Mutating a nanobody against a Saccharomonospora bacteriocin

Our target is a bacteriocin of the lactococcin 972 family from Saccharomonospora, or possibly one domain of it. Here is its sequence: MRVKKLMASAVVAGALTTGVGALSVPAFAESAQAQGDVSTMACGVRAWEPTVSGGTLTGRTGRGGCTTRTTYLWSQVKRDINNWPDRVHGENYRTYVVNAYVDARGGCGPAARHYTEGWATSGGADESGHPWRC

The binder is a nanobody, and it starts out like this: DVQLQASGGGSVQAGGSLRLSCVASQNGVFSRPAGWYRQVPGSQRERVALIVFGRPHYAGSVEGRFTISRDNAKNSIYLQMNNLKPEDSAVYYCRALGGFDYWGQGTQVTVSS

Modelled complex:
Amino acid sequence: MRVKKLMASAVVAGALTTGVGALSVPAFAESAQAQGDVSTMACGVRAWEPTVSGGTLTGRTGRGGCTTRTTYLWSQVKRDINNWPDRVHGENYRTYVVNAYVDARGGCGPAARHYTEGWATSGGADESGHPWRC
Amino acid sequence: DVQLQASGGGSVQAGGSLRLSCVASQNGVFSRPAGWYRQVPGSQRERVALIVFGRPHYAGSVEGRFTISRDNAKNSIYLQMNNLKPEDSAVYYCRALGGFDYWGQGTQVTVSS
Repeated sequence: MRVKKLMASAVVAGALTTGVGALSVPAFAESAQAQGDVSTMACGVRAWEPTVSGGTLTGRTGRGGCTTRTTYLWSQVKRDINNWPDRVHGENYRTYVVNAYVDARGGCGPAARHYTEGWATSGGADESGHPWRC
Repeated sequence: DVQLQASGGGSVQAGGSLRLSCVASQNGVFSRPAGWYRQVPGSQRERVALIVFGRPHYAGSVEGRFTISRDNAKNSIYLQMNNLKPEDSAVYYCRALGGFDYWGQGTQVTVSS
């Protein structure tokens, strides 16, 4: 099982702006799309915490800092279910990419913990934090 | 609901072979990304082999020794493990990605010197 990562949003003023922006590079804005920048990471895969807009969950996965292609870059946005297999609410993939983003989208179900899992067939995987959504 | 049933683990001496099987309770499960993972106590679960749209992908440590295959008629995937090494000792899990994230129960592989 991989170690979970938590994303903080915001760069900018002070260490306490994590709710507004990231403290340093990479800066994570309030929107999921602004939080999806992989241009400064070492080669690998990163998954961002899901966001909700208009009842749609979005789970972003990115591959960045790489020089070789992966056959698939895959993202899934899931509901964390105690004592049951996690429900996949959405998935998406891209093919034959070096560095790229992919957004998995799905409809909200009940309010629960949700997360993004991403992986590349070339290697690398990540799992976001599991925030309450929907 | 989909259930995955893994089997074929056991004890073998180094250099030996084992074949793992994973059977899904419903049709079409293995037309989606599926594969084998392994875990040694105290370590993270490691991806060993995947089939993604019919194409196999392997961890570097097993490439050339392990072969993943799929039989859609039997709703099964397999892992043929040849030239086994003590480092291959682990609990092996099958996984399939569908409407839910399905895992089989583990099957123990033990390779002695």

We number residues sequentially along each chain, with no antibody numbering scheme. Every structure and every change in binding you will hear about is computed, and none is measured.

The site lies largely on the target's strands. These present an aromatic patch of Tyr72, Trp74, Tyr93 and Trp119, along with the charged Lys78, Glu91 and Glu117. Nearby, a loop leads from Trp84, Pro85 and Asp86 into Arg87 and Val88. In the starting model, the nanobody's CDR1 and CDR2 face the aromatic patch, while CDR3 runs along that loop. Each variant is made from the best design so far, the current lead, and compared with it.

Variant 1. We begin in CDR2, with valine in place of Phe53, and the modelled interaction gets much weaker. The phenylalanine lies against the target's Tyr72, Trp74 and Tyr93. With valine, the nanobody cannot be placed reliably, so we have no new contacts to inspect. A short, branched side chain probably cannot reach across those rings. We keep the starting design.

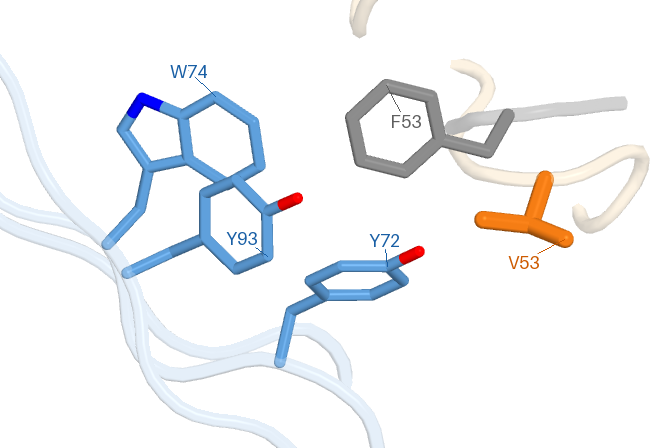
Valine in place of Phe53 near the target's Tyr72, Trp74 and Tyr93, with the old side chain gray, the new one orange and target residues blue, as in all the close-ups. The close-ups each come from a single predicted structure, whose polar contacts are dashed; the text follows the consensus of the predictions, so the two can differ.

Variant 2. Aspartate in place of Gly99, in CDR3, is predicted to improve binding greatly. Both residues use their backbone to hydrogen-bond with the target's Arg87 and Val88, so the contacts do not explain the gain. Aspartate may restrict a flexible loop, or its charge may suit the neighbourhood of Arg87, although no salt bridge appears here. This becomes the current lead, and Asp99 goes forward.

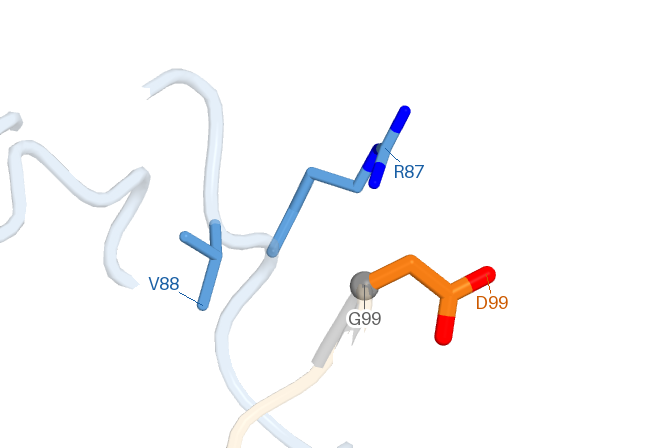
Aspartate in place of Gly99, with the target's Arg87 and Val88.

Variant 3. With glycine in place of Pro33, in CDR1, predicted binding stays about level. The proline rests on the target's Trp74, whereas glycine makes no lasting contact. Elsewhere, the target's Trp119 trades the binder's Val52 for its Arg47, and the target's Asp86 trades Phe100 for Asp101. Either the proline contributes little or these shifts compensate. The current lead stands.

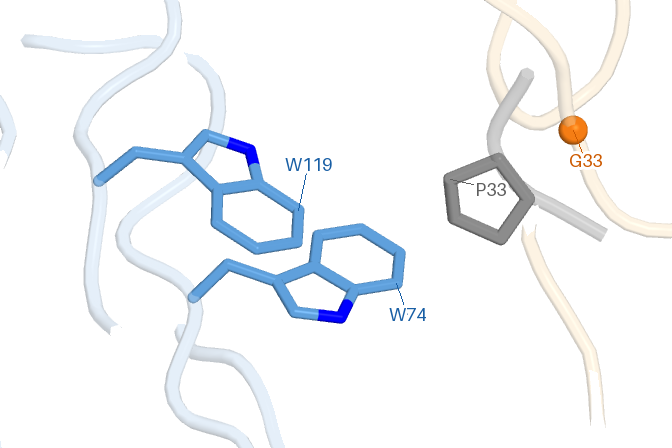
Glycine in place of Pro33, with the target's Trp74 and Trp119.

Variant 4. Next comes isoleucine in place of Phe100, in CDR3, which is predicted to impair binding severely. The phenylalanine lies along the target from Trp84 through Arg87, and without it the model finds no dependable arrangement. Isoleucine is hydrophobic too, so the broad, flat shape of the ring is likely to matter. We retain Phe100.

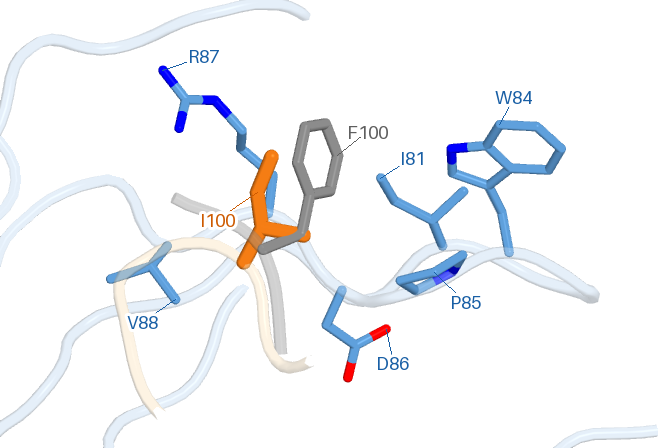
Isoleucine in place of Phe100, laid onto the earlier design's pose, beside the target's Trp84 to Val88.

Variant 5. Here we have methionine in place of Phe53 and asparagine in place of Arg95, and the modelled interaction becomes far weaker. Phe53 normally covers the aromatic patch. Arg95, in CDR3, forms a salt bridge with the target's Glu117, despite sitting near the like-charged Lys78. The variant's placement is uncertain, and losing either the ring or the charge could be responsible. Neither mutation is kept.

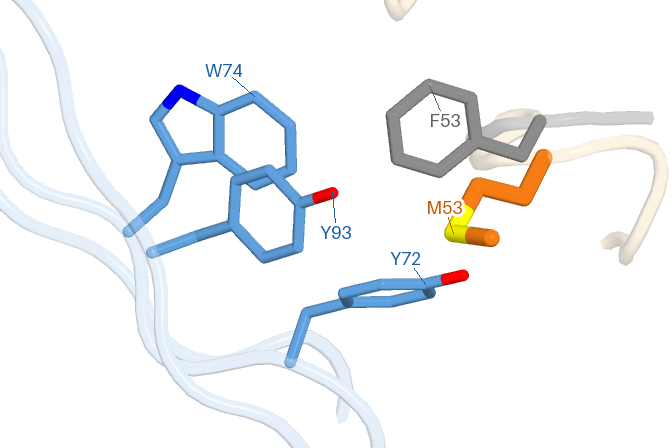
Methionine in place of Phe53, laid onto the earlier design's pose, with the target's Tyr72, Trp74 and Tyr93.

Variant 6. Now take arginine in place of Phe53 together with tyrosine in place of His57, both in CDR2. Predicted binding hardly moves. Arginine stays against the target's Tyr72 but gives up Trp74 and Tyr93, while tyrosine meets Thr71 and Thr121 just as histidine does. The binder's Asp101 also settles against the target's Lys78. So position 53 can do without an aromatic ring in this setting. Arginine's long, flat-tipped side chain may partly substitute, or Tyr57 may offset a loss. The current lead is unchanged.

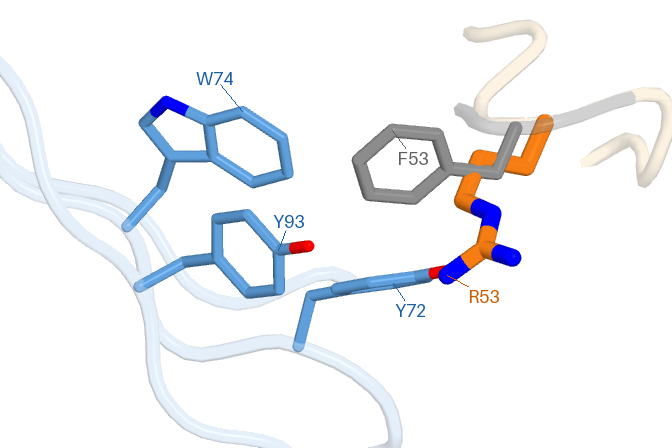
Arginine in place of Phe53, with the target's Tyr72, Trp74 and Tyr93.

Variant 7. Isoleucine in place of Leu97 and glutamine in place of Phe100, both in CDR3, are predicted to impair binding heavily. In the current lead, Leu97 touches the target's Trp119 and Phe100 covers the Trp84 loop. No convincing complex emerges for the variant. Removing the ring is a plausible cause, given variant 4, but we cannot separate the two mutations. Both are dropped.

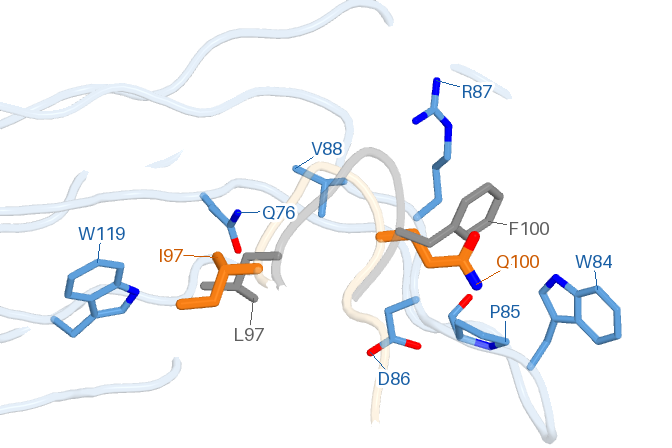
Glutamine in place of Phe100 and isoleucine in place of Leu97, laid onto the earlier design's pose, with the target's Gln76, Trp84 to Val88 and Trp119.

Variant 8. With leucine in place of His57, the modelled interaction weakens sharply. Histidine reaches the target's Thr71 and Thr121, but leucine reaches only Thr121. A new salt bridge between the binder's Asp99 and the target's Arg87 does not make up the difference. A flat ring with a polar group seems to suit these threonines better than an aliphatic branch. His57 stays.

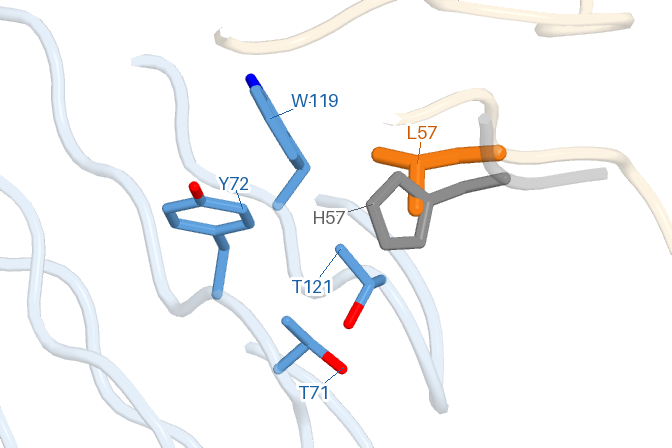
Leucine in place of His57, with the target's Thr71, Tyr72, Trp119 and Thr121.

Variant 9. We put tyrosine in place of His57 and tyrosine in place of Phe100, and the modelled interaction gets stronger. Tyr57 keeps both target threonines and extends to Tyr72. Tyr100 preserves the phenylalanine's contacts from Trp84 through Arg87. The added reach at position 57 is the visible difference, but neither mutation is tested alone, so the credit belongs to the pair. Both join Asp99 in the current lead.

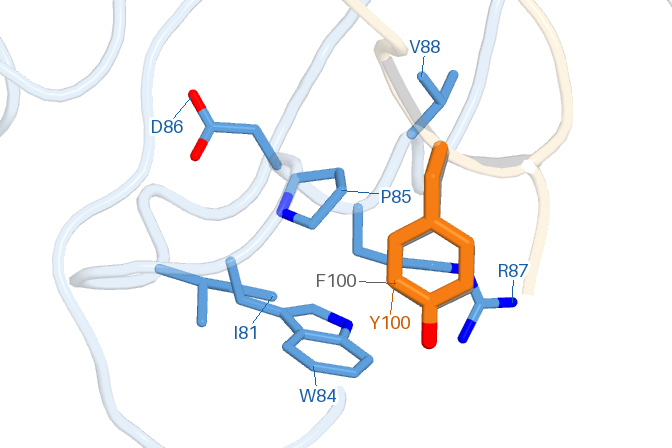
Tyrosine in place of Phe100, with the target's Ile81 and Trp84 to Val88.

Variant 10. Asparagine in place of Arg95, combined with tryptophan in place of Tyr100, is predicted to impair binding greatly. The model no longer settles on a placement. Asparagine cannot supply arginine's salt bridge to the target's Glu117, and tryptophan may be too bulky against the Trp84 loop. Asn95 also features in variant 5, which makes it a suspect without isolating it. We keep the current lead.

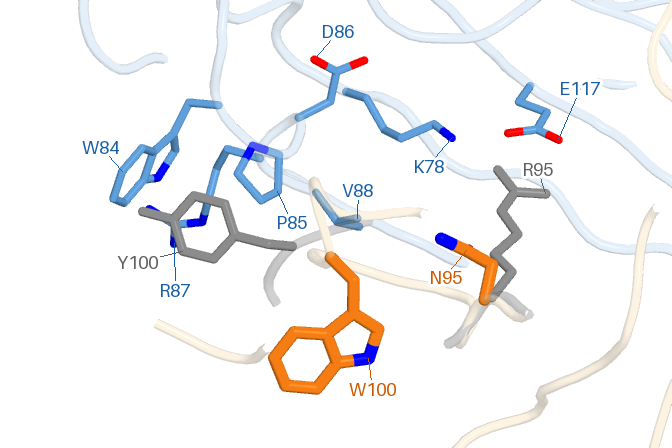
Tryptophan in place of Tyr100 and asparagine in place of Arg95, laid onto the earlier design's pose, with the target's Lys78, Trp84 to Val88 and Glu117.

Variant 11. With proline in place of Tyr100 and proline in place of Tyr102, the modelled interaction is much weaker. Both tyrosines contact the target's Pro85, and Tyr100 also covers its neighbours. The variant has no trustworthy position on the target. The prolines remove the aromatic surfaces and may also bend CDR3 away from its backbone hydrogen bonds. The tyrosines remain.

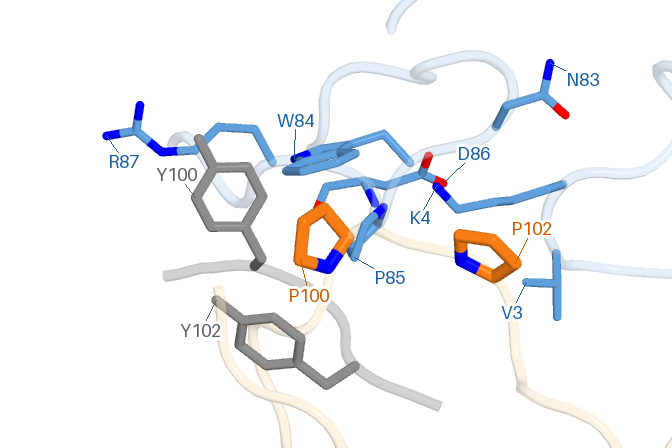
Prolines in place of Tyr100 and Tyr102, laid onto the earlier design's pose, with target residues including Trp84 to Arg87.

Variant 12. Back in CDR1, isoleucine in place of Pro33 is predicted to improve binding. In this comparison, both residues lie against the target's Trp74 and Trp119. Elsewhere, the binder's Leu97 lets go of Trp119, and its Tyr100 lets go of Asp86. The contacts alone do not account for the gain, though a larger hydrophobic side chain may fit the tryptophans more snugly. Ile33 enters the current lead.

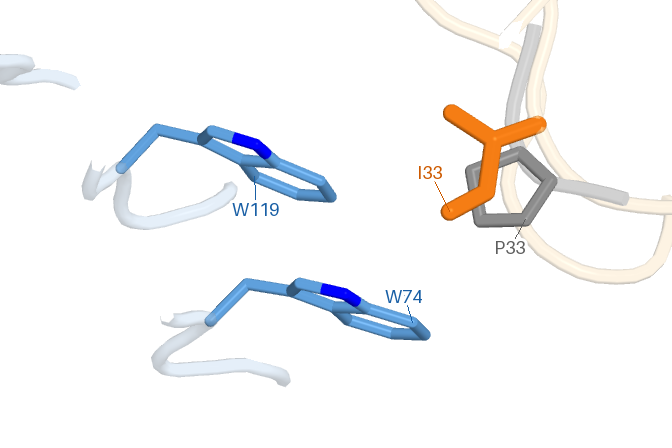
Isoleucine in place of Pro33, with the target's Trp74 and Trp119.

Variant 13. Aspartate in place of Gly98, in CDR3, leaves the modelled interaction essentially unchanged. Either residue only grazes the target's Val88, and the binder's Tyr100 regains its contact with the target's Asp86. The new side chain apparently has little to engage. We stay with Gly98.

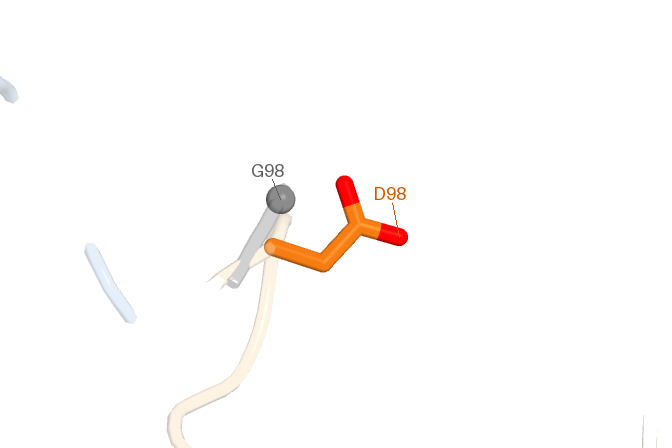
Aspartate in place of Gly98, with no target residue close enough to be drawn.

Variant 14. Now we have glycine in place of Asp99 and aspartate in place of Tyr100, and the modelled interaction gets weaker. Position 99 loses its backbone hydrogen bonds to the target's Arg87 and Val88. Asp100 forms a salt bridge with Arg87 and a hydrogen bond to the Val88 backbone, but abandons Trp84 and Pro85. The binder's Leu97 also leaves the target's Gln76. The new polar contacts seem to compensate only partly, and either mutation could contribute to the loss. The current lead holds.

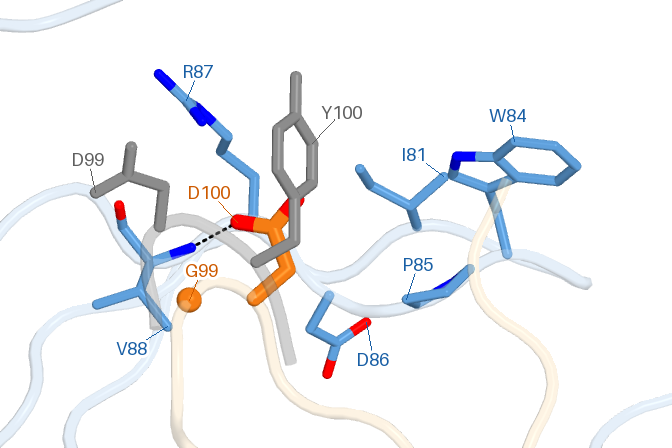
Aspartate in place of Tyr100 and glycine in place of Asp99, with the target's Ile81 and Trp84 to Val88.

Variant 15. Histidine in place of Asp101, in CDR3, is predicted to impair binding substantially. The aspartate forms a salt bridge with the target's Lys78, although it lies near the like-charged Glu117. Histidine keeps the backbone hydrogen bond to Asp86, hydrogen-bonds to Gln76 and Lys78, and rests against Lys78 and Val88. Meanwhile, the binder's Trp103 reaches the target's Val3, and its Leu97 loses Gln76. The charge pairing appears to be worth more than these added contacts. We keep Asp101.

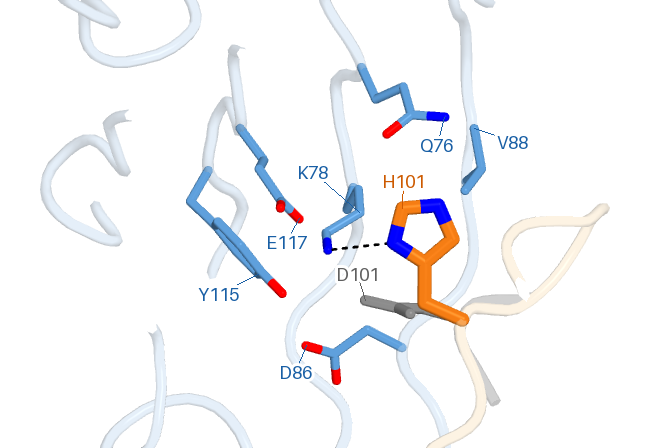
Histidine in place of Asp101, with target residues including Gln76, Lys78, Asp86, Val88 and Glu117.

Variant 16. With proline in place of Val52 and tyrosine in place of Asp101, the modelled interaction gets far weaker. Val52, in CDR2, nestles against the target's Tyr72, Trp74 and Trp119, while Asp101 pairs with Lys78. The model cannot position this variant with confidence. Losing the charge fits variant 15, but proline could also distort CDR2. Neither mutation goes forward.

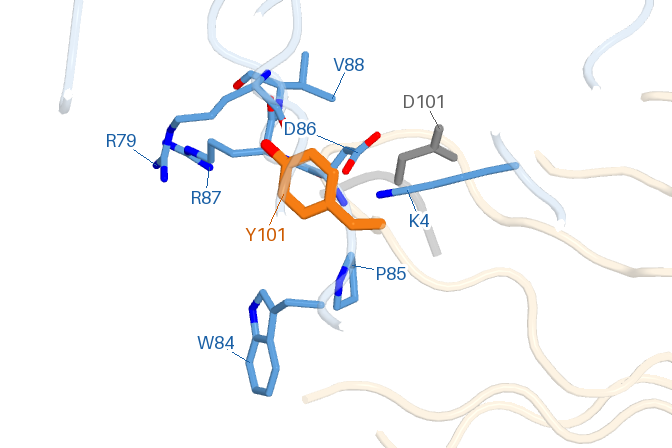
Tyrosine in place of Asp101, laid onto the earlier design's pose, with target residues including Arg79 and Trp84 to Val88.

The best design overall is variant 12, which carries Ile33, Tyr57, Asp99 and Tyr100. It is predicted to bind much more strongly than the starting nanobody, and its interface is modelled with confidence. Here is its sequence: DVQLQASGGGSVQAGGSLRLSCVASQNGVFSRIAGWYRQVPGSQRERVALIVFGRPYYAGSVEGRFTISRDNAKNSIYLQMNNLKPEDSAVYYCRALGDYDYWGQGTQVTVSS

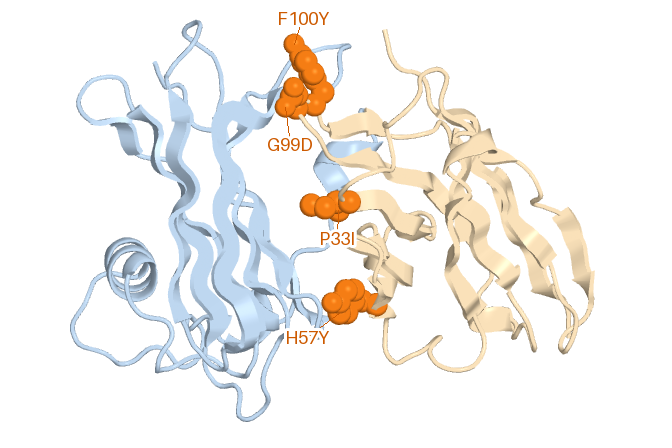
The whole final complex, with the target pale blue, the binder pale orange and the side chains that differ from the start as orange spheres.

So what does this target want from a binder? On its aromatic patch, the predictions favor hydrophobic cover from the binder's Ile33, Val52 and Phe53, with Tyr57 beside the target's threonines. Along the Trp84 loop, they favor phenylalanine or tyrosine at position 100, next to aspartate at 99. They also favor complementary charges, with the binder's Asp101 facing Lys78 and, less certainly, its Arg95 facing Glu117. Position 98 accepts glycine or aspartate. The final model also has the binder's Arg32 paired with Glu91 and its framework against the target's N-terminal region, but no variant tests those contacts directly.

The predictions argue against valine at 53, leucine at 57, isoleucine at 100 and giving up the negative charge at 101. Prolines at 52, 100 and 102 also warrant caution, although each is seen only in combination with another mutation.